# Substitutions in an antibody Fv directed at a core-binding domain-containing protein

The target is a core-binding (CB) domain-containing protein.

Target sequence: MALSYNVRFWEIRERAGRRKPFMVRRWTVSGLEKSESFMTVGLADSRRSKLMTAARDGQPFDEETGLPASELRTLKQRTTWYDLAHEYIDDRWARTPGNTRRTLADALATITPALMRPGATYAEPRVLRRALYSWAFNKNAWEQEPADDWQHALDWIKHNSLPVSSLAEVDVLRRALDALSRKLDGKPASAKTARRKRAAFNEALNTVVE

Starting Fv, numbered sequentially along each chain: VH: EVKLHQSGAELVNPGASVKISCKAPGYPFNDDVIEWVKQRPGHGLEWIGEIYMNWNQGNYNEKFKDKATFTADTSSNTAYMQLSSLTSDDSAVYYCAKMNLRYWGQGTTVTVSS VL: DIELTQSPSSMYASLGERVTITCKASQDINKFLNWFQQKPGKSPKTLIYHSSTLMDGVPSRFSGSGSGQDYSLIISSLEFEDMGIYYCLQTNSYPATFGGGTKLELK

The predicted pose of the binder on its target:
């Protein structure tokens, strides 16, 4: 984590024809430009004011994300299982053989739906599985946007995935282990399959041991 | 528009194997699931399973895991189903389908001679 | 596996008649139910998905409703081309499963 006090802000920029046309484009952290886009100028102004207040309060900013230290700490506390699993795929992809990529994606697509907020159930479990297995955990697919129904499922995952810190809870861990022992139809998986998926889960969790 | 084109009818001997193709040209990379369904008179329709074409990996109905094998050729956007050890119970019309069984191929009739 | 029970198994109806076909699931399927029509020797043609959403090109005389375990397909005014077999299927859970069908014949 590289922090800097060298932060500068510019006026909000409008980009016509965009879904989020108003941009807090112009803050730099150690000379590196950062931007964030919004639906309305009011939202962009509110965000810019928060960033300026953080700088005025003497907070350093992270050079990679462009975020003030207080927001970076909050973001790390809210890192979800989905965020971790997605980042794990991104970090490992290039050095992972093709068959291992497939088995890793399968394992993560099995465990991720089980690690949701209490009571949160996606209405299309088959679509959720497809979005996770064929897109979210397949980096080769990231070059294209997911299909609309997959995007809806992925957005739901992002809103409902548990914080990684929740995996210390016995009930949550039990749900994770139970999910790894079942096939997509809910029936028991083979011992070999369950072991393979458990190994992938453990590998992904180890990325937070820093 | 989703158009699925299947290979032609097959007349085969008991104990043999058959391979059915399903081509879905023009599909985007990130919409890669093809499903397979069996229809036999008097026995209704049965979901055989699906293939994730990007992974060349099948997910099978337990009832069919020892009967059907799915493969894919992503360069031609073609899915394949192989049926093995054919018996008269395998005589049926087989469909491929896409997008949660909303779009269907024209069907492939397999007849296992007695 | 989720069982789908269609009613009736067959029926006769007159042109212009309102037709209702029902499908009952053995458990909640969260509206992930499709209706399709099949004519003799032809492939399935999906009419409705997600319980009530009409496929493009399907006439507005077709409608679907339902939630939970209970679903209905309605043809508001039967036309000659509507004869055939109607099926429900659920796409909520693996494996996907199908109703037994409803054969619709002209009186």
């Amino acid at each position: 984590m590289a922090l800097s006090y060298n932060v500068r802000f510019w006026e909000i920029r409008e980009r016509a024809g965009r879904r989020k046309p108003f941009m807090v484009r112009r803050w730099t952290v150690s000379g590196l430009e950062k931007s964030e886009s919004f639906m309305t100028v009011g939202l962009a102004d509110s965000r810019r004011s928060k960033l300026m207040t953080a700088a005025r309060d003497g907070q350093p900013f992270d050079e990679e994300t462009g975020l003030p230290a207080s927001e970076l700490r909050t973001l790390k506390q809210r890192t979800t299982w989905y965020d971790l699993a997605h980042e794990y795929i991104d970090d490992r992809w290039a050095r992972t053989p093709g068959n291992t990529r497939r088995t890793l994606a399968d394992a993560l697509a099995t465990i991720t739906p089980a690690l949701m907020r209490p009571g949160a159930t996606y209405a299309e479990p088959r679509v959720l599985r497809r979005a996770l297995y064929s897109w979210a955990f397949n980096k080769n697919a990231w070059e294209q946007e997911p299909a609309d129904d997959w995007q809806h499922a992925l957005d739901w995952i992002k809103h409902n995935s548990l914080p990684v810190s929740s995996l210390a809870e016995v009930d949550v861990l039990r749900r994770a282990l139970d999910a790894l022992s079942r096939k997509l139809d809910g029936k028991p998986a083979s011992a070999k399959t369950a072991r393979r998926k458990r190994a992938a889960f453990n590998e992904a969790l180890n990325t937070v041991v820093e | 528009e989703v158009k699925l084109h299947q290979s032609g009818a097959e007349l085969v001997n008991p104990g043999a194997s058959v391979k059915i193709s399903c081509k879905a040209p023009g599909y985007p990379f990130n919409d890669d699931v093809i499903e397979w369904v069996k229809q036999r008179p008097g026995h209704g329709l049965e979901w055989i399973g699906e293939i994730y074409m990007n992974w060349n990996q099948g997910n099978y109905n337990e009832k069919f895991k020892d009967k059907a094998t799915f493969t894919a050729d992503t360069s031609s956007n073609t899915a394949y189903m192989q049926l093995s050890s054919l018996t008269s119970d395998d005589s049926a019309v087989y469909y491929c389908a896409k997008m949660n069984l909303r779009y269907w191929g024209q069907g492939t009739t397999v007849t296992v001679s007695s | 596996d989720i069982e789908l029970t269609q009613s009736p198994s067959s029926m006769y109806a007159s042109l212009g008649e309102r037709v209702t076909i029902t499908c009952k699931a053995s458990q909640d399927i969260n509206k992930f139910l499709n209706w399709f029509q099949q004519k003799p020797g032809k492939s399935p043609k999906t009419l409705i998905y997600h319980s009530s959403t009409l496929m493009d090109g399907v006439p507005s005389r077709f409608s679907g409703s339902g939630s939970g375990q209970d679903y209905s397909l309605i043809i508001s005014s039967l036309e000659f081309e509507d004869m055939g077999i109607y099926y429900c299927l659920q796409t909520n859970s693996y494996p996907a499963t199908f109703g037994g069908g409803t054969k619709l014949e002209l009186k």

All structures and changes in binding reported here are predicted, not measured.

## CDR-L1 and CDR-H3

Once the light-chain F32K variant is adopted, the binder is predicted to hold the target more loosely. The CDR-L1 phenylalanine lies against target A123 and E124, and lysine keeps both contacts without forming a salt bridge to the glutamate. Elsewhere, heavy-chain E50 loses its salt bridge to target R126. A flexible, charged side chain seems to gain nothing here despite the nearby acid, and the starting design remains the template for further substitution.

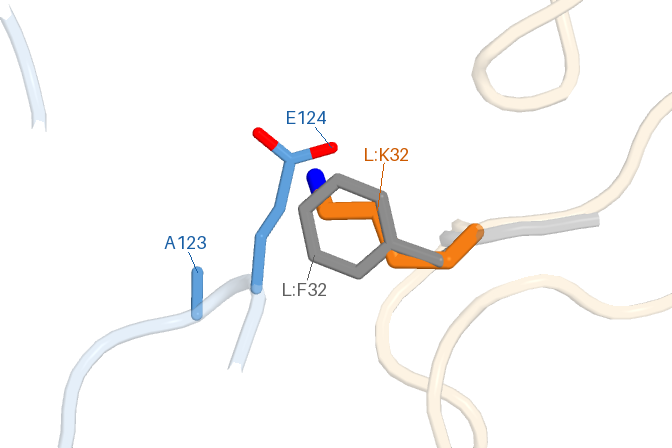
Light-chain F32K beside target A123 and E124, with the old side chain in gray, the new one in orange and target residues in blue. In every panel, a dashed line is a polar contact in that particular model; the text follows the consensus of the predictions, so the two can differ.

If the binder takes on heavy-chain L101W, its engagement with the target will likely be severely impaired. This CDR-H3 leucine only grazes target R126, and with tryptophan the Fv cannot be placed reliably on the target. The indole may be too large for the site, although there are no dependable contacts to confirm this. Leucine is retained.

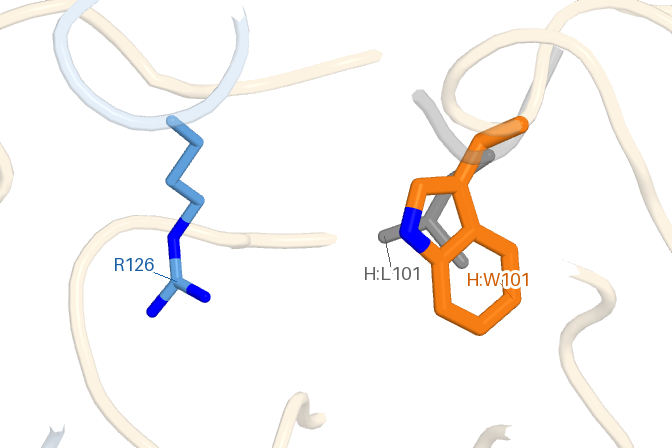
Heavy-chain L101W near target R126.

## CDR-H2 and the surrounding loops

With heavy-chain Q57H, predicted binding improves. The CDR-H2 glutamine rests against target R102 and hydrogen-bonds to it. Histidine preserves both interactions and adds a hydrogen bond to target Y133. The imidazole plausibly suits this site because it combines a flat face for the arginine with polar nitrogens on a less flexible side chain. This variant becomes the template.

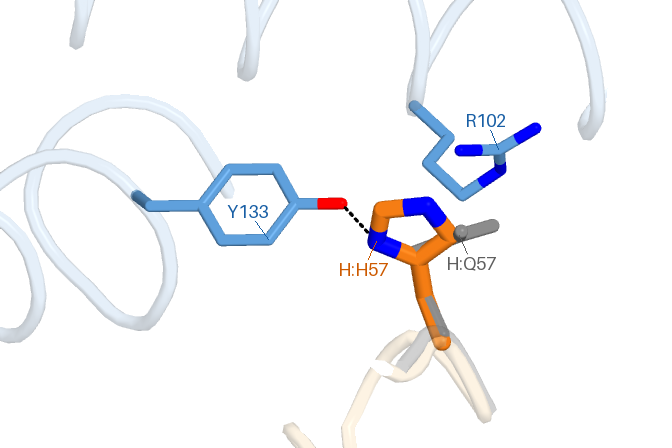
Heavy-chain Q57H with target R102 and Y133.

Once heavy-chain N30I + H57N and light-chain F32Y are introduced, the modelled interaction weakens greatly. In the heavy chain, I30 cannot reproduce the asparagine's hydrogen bond from CDR-H1 to the backbone of target E145, while N57 keeps the bond to target Y133 but loses that to target R102. A hydrogen bond to target S134 also passes from heavy-chain D32 to N54. Light-chain Y32 gains bonds to the backbone of target Y122 and A123 and reaches P125. The heavy-chain losses may outweigh these gains, but no substitution is isolated, and none is kept.

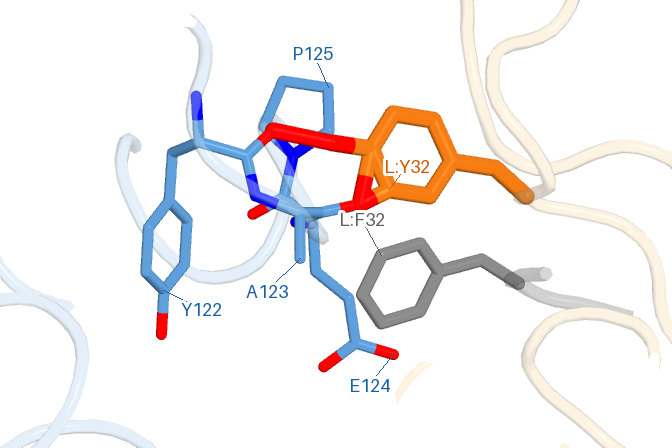
Light-chain F32Y against target Y122, A123, E124 and P125.

The next variant carries heavy-chain N54V + H57L and light-chain A96G, and its computed binding worsens sharply. In the template, heavy-chain N54 hydrogen-bonds to the backbone of target S134, and heavy-chain H57 to target R102 and Y133, whereas light-chain A96 in CDR-L3 scarcely meets target R126. The variant yields no trustworthy complex. Valine and leucine cannot form side-chain hydrogen bonds, which offers one explanation, though glycine could also loosen CDR-L3. The template is unchanged.

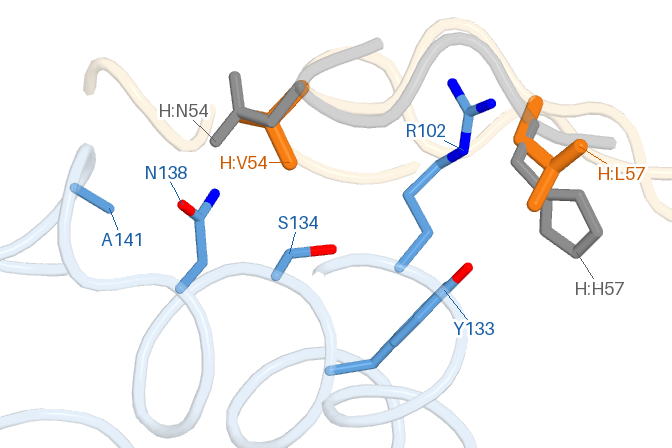
Heavy-chain N54V + H57L among target R102, Y133, S134, N138 and A141.

## The light-chain loops and their heavy-chain neighbours

As for light-chain K31Q, predicted binding is essentially unaffected. Neither lysine nor glutamine makes lasting contact with the target from this CDR-L1 position, which probably explains the tolerance. Farther away, heavy-chain N30 gains contact with target P146, and heavy-chain N54 loses its bond to the backbone of target S134. Without a clear advantage, the substitution is not carried forward.

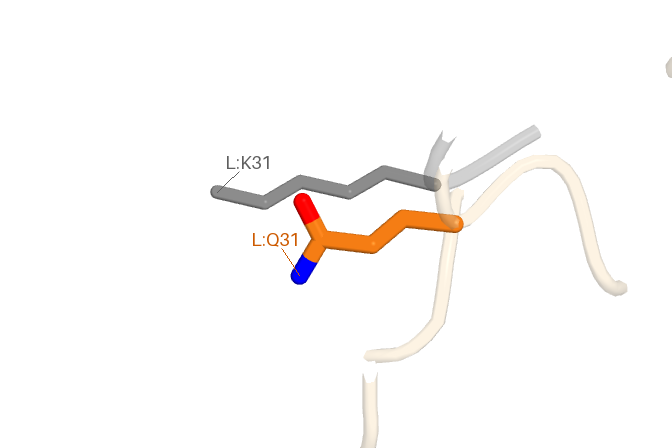
Light-chain K31Q, with no target residue close enough to be drawn.

Once heavy-chain E50K and light-chain N30V + Y94I are adopted, the binder is expected to bind far more loosely. Heavy-chain E50 in CDR-H2 forms salt bridges with target R126 and R130. In the light chain, N30 touches target A123, and Y94 in CDR-L3 lies against target R126, L184 and D185. No dependable binding mode emerges for the variant. Repulsion between the new lysine and the arginines is a reasonable suspicion, but it cannot be separated from the light-chain changes. All three are discarded.

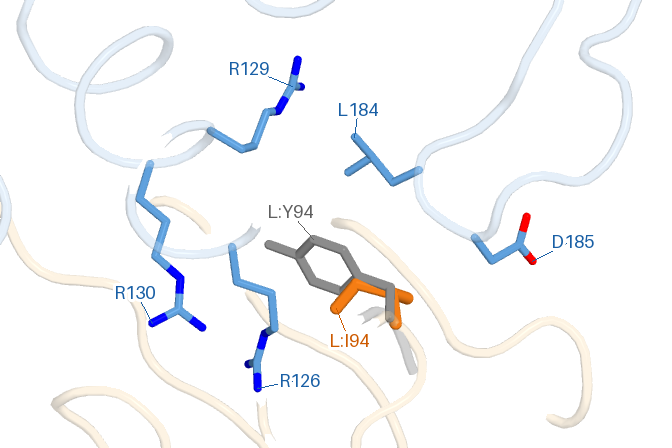
Light-chain Y94I, with the variant laid onto the template's pose, near target R126, R129, R130, L184 and D185.

If the binder takes on heavy-chain H57Y and light-chain T91A + Y94S, its engagement is predicted to be greatly impaired. Heavy-chain Y57 still leans on target R102 but makes neither of the histidine's hydrogen bonds. Light-chain A91 gives up a marginal contact with target E124, and light-chain S94 trades aromatic packing against target R126, L184 and D185 for a hydrogen bond to that arginine. Heavy-chain N100 also gains a bond to target R126, while heavy-chain E62 loses its salt bridge to target K183. The new polar contacts apparently fail to repay the combined losses, so the template stands.

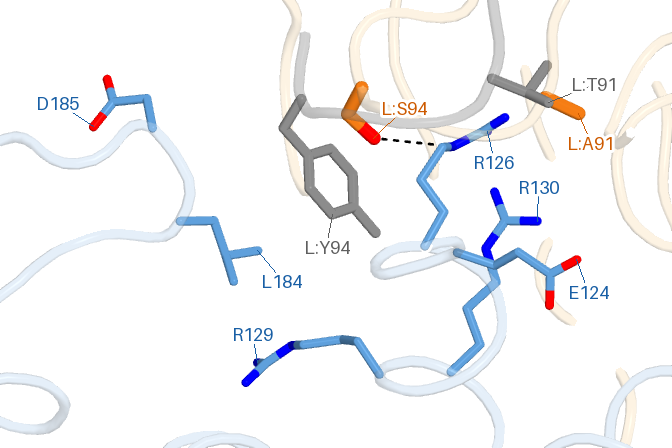
Light-chain T91A + Y94S with target E124, R126, R129, R130, L184 and D185.

With heavy-chain N54G and light-chain F32Y + Y94F, modelled binding weakens drastically. Glycine removes the amide of a residue that bonds to the backbone of target S134. The light-chain substitutions add a hydroxyl to the ring beside target A123 and E124 and remove one from the ring beside target R126, L184 and D185. The resulting complex is too uncertain to show which change matters, and none is retained.

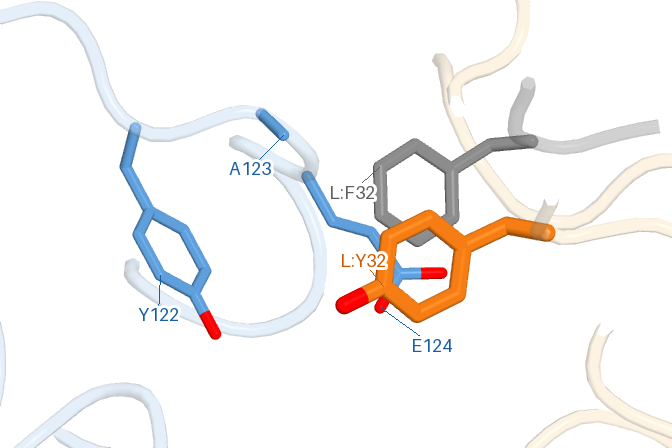
Light-chain F32Y beside target Y122, A123 and E124.

## The surface around target Y133 and S134

Once heavy-chain W55Q is introduced, the predicted interaction weakens greatly. This CDR-H2 tryptophan nestles among target W93, R101, R102, A105, Y133 and N138 and hydrogen-bonds to the backbone of Y133. With glutamine, the Fv has no well-defined position on the target. An amide can donate a hydrogen bond but offers much less surface than an indole, which suggests that filling this pocket is important. The template keeps its tryptophan.

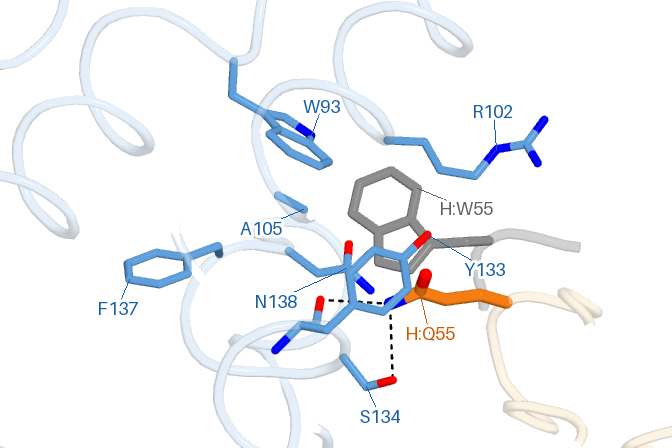
Heavy-chain W55Q among target W93, R102, A105, Y133, S134, F137 and N138.

The following variant carries heavy-chain D32E, and its computed binding worsens. The CDR-H1 aspartate hydrogen-bonds to target S134, whereas glutamate finds no stable partner on the target. The salt bridge between heavy-chain E62 and target K183 also disappears. Since charge is conserved, the extra methylene probably carries the carboxylate out of position. Aspartate stays.

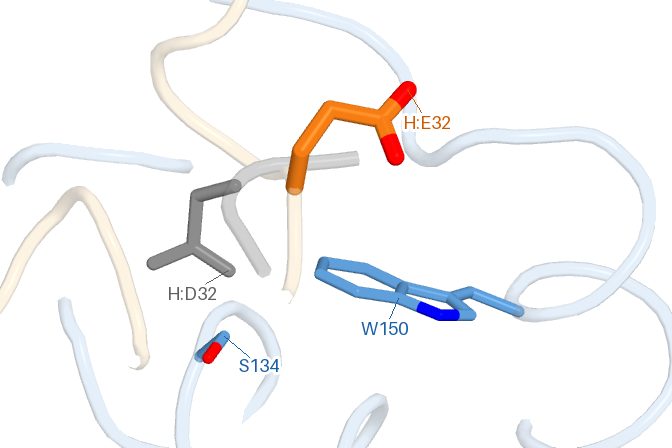
Heavy-chain D32E near target S134 and W150.

In the case of heavy-chain N30K + Y52H and light-chain F32V, predicted binding improves. Heavy-chain H52 in CDR-H2 preserves the tyrosine's packing against target R130 and Y133 and gains a hydrogen bond to target S134, as does heavy-chain N54. Heavy-chain K30 rests on target Q144 instead of bonding to the backbone of E145. The small light-chain V32 only brushes target A123, E124 and P125, while light-chain H50 in CDR-L2 takes up packing against the first two.

There are losses too: heavy-chain D31 leaves target W150, and heavy-chain D32 and H57 give up their bonds to target S134 and Y133, respectively. The benefit may come from the rearrangement around the serine, the closer fit of CDR-L2, or both, so no single substitution can be credited. All three enter the template.

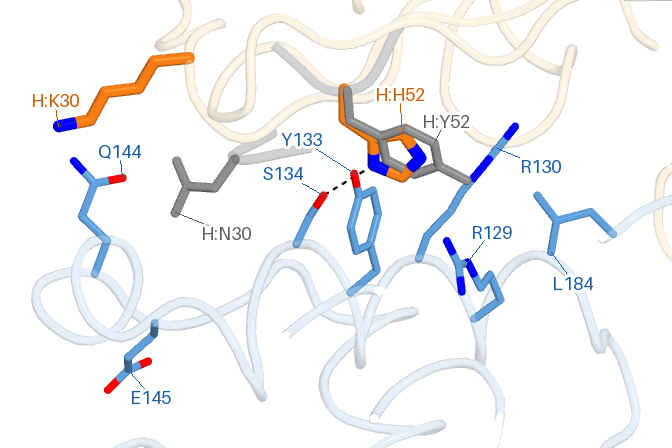
Heavy-chain N30K + Y52H with target R129, R130, Y133, S134, Q144, E145 and L184.

Once heavy-chain W55Q is made in this new template, the binder is again predicted to bind far more loosely. This time the contacts can be read. Glutamine keeps the bond to the backbone of target Y133 and still touches Y133 and N138, but no longer packs against target W93, R101, R102 or A105. Heavy-chain R102 also loses its salt bridge to target D149. Because the hydrogen bond survives, the indole's broad surface appears to be its essential contribution, and tryptophan is retained.

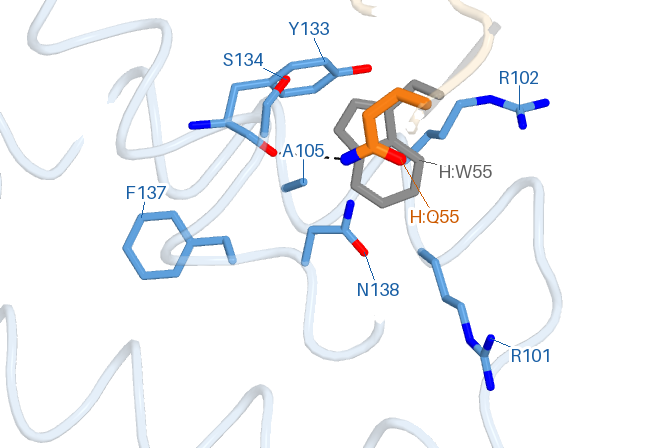
Heavy-chain W55Q with target R101, R102, A105, Y133, S134, F137 and N138.

## The light chain along target Y122 to R126

If the binder takes on light-chain P95L, its engagement with the target is expected to be enhanced. The CDR-L3 proline makes only glancing contact with target R126, and leucine has no persistent target contact, so direct interactions do not explain the result. Instead, heavy-chain E35, W47 and N59 gain packing against target R130, R126 and L184, respectively. Light-chain Y94 loses its packing against target R126 and D185, and light-chain H50 against target E124. Replacing the proline may relax the loop and let the heavy chain settle closer. The variant becomes the template.

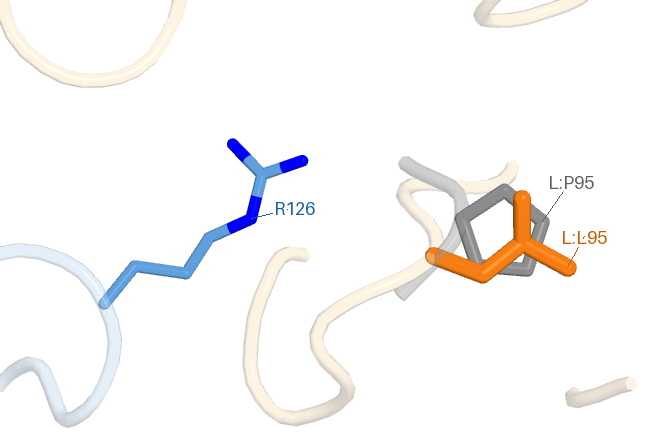
Light-chain P95L near target R126.

With light-chain V32Y, computed binding weakens. Valine just skims target A123 and P125, whereas tyrosine packs against both, reaches target E124 and hydrogen-bonds to the backbone of target Y122. However, light-chain H50 loses its bond to the backbone of target A123, heavy-chain W47 its contact with target R126, and heavy-chain R102 its salt bridge to target D149. The larger ring may improve its own fit by shifting the rest of the Fv, and valine is kept.

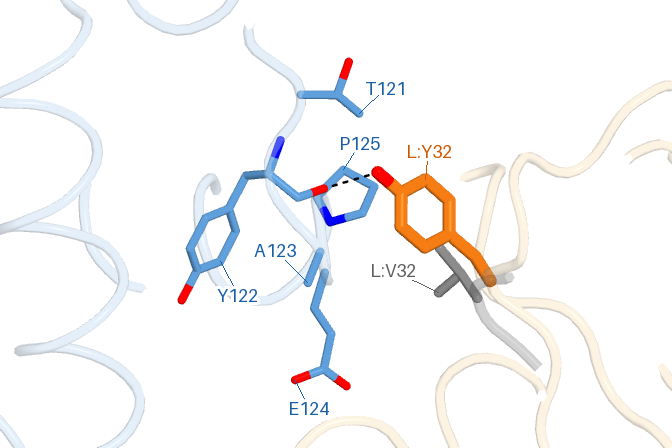
Light-chain V32Y along target T121, Y122, A123, E124 and P125.

## The interface as a whole

The best design carries heavy-chain N30K + Y52H + Q57H and light-chain F32V + P95L. It is predicted to bind far better than the starting Fv, and its interface is modelled with confidence.

Final sequence: VH: EVKLHQSGAELVNPGASVKISCKAPGYPFKDDVIEWVKQRPGHGLEWIGEIHMNWNHGNYNEKFKDKATFTADTSSNTAYMQLSSLTSDDSAVYYCAKMNLRYWGQGTTVTVSS VL: DIELTQSPSSMYASLGERVTITCKASQDINKVLNWFQQKPGKSPKTLIYHSSTLMDGVPSRFSGSGSGQDYSLIISSLEFEDMGIYYCLQTNSYLATFGGGTKLELK

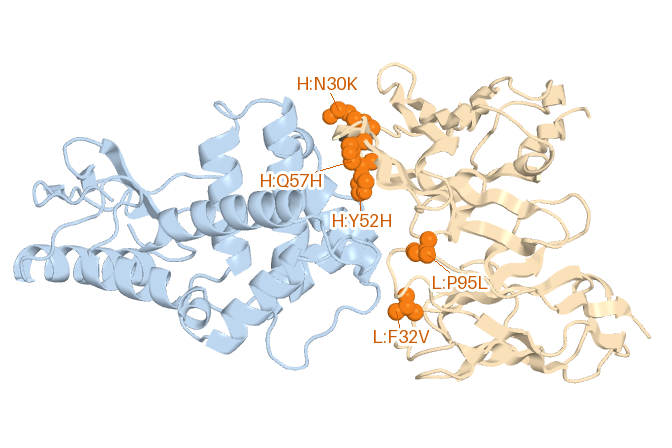
The final complex, with the target in pale blue, the binder in pale orange and side chains that differ from the start as orange spheres.

The predictions favor an interface built on heavy-chain CDR-H2. W55 supplies a large aromatic surface for the pocket around target Y133, while compact polar side chains flank it: heavy-chain H52 and N54 bond to target S134, and heavy-chain H57 to target R102. The modelled complex also pairs opposite charges, with heavy-chain E35 meeting target R126 and R130, heavy-chain E50 meeting target R130, and heavy-chain R102 meeting target D149. Heavy-chain N100 adds hydrogen bonds to target E124 and R126.

In the light chain, the predictions favor valine over tyrosine at position 32 and leucine over proline at 95. They also support keeping Y94 against target L184, although it is only ever replaced alongside other residues.

They argue against lysine at light-chain 32 and, in the heavy chain, against glutamine at 55, tryptophan at 101 and a longer acid at 32. Reversing the charge at heavy-chain 50 or removing the polar groups at 54 and 57 also looks unfavorable, on the weaker evidence of combined substitutions. Above all, they favor side chains that preserve the fit of the whole Fv over those that merely add local contacts.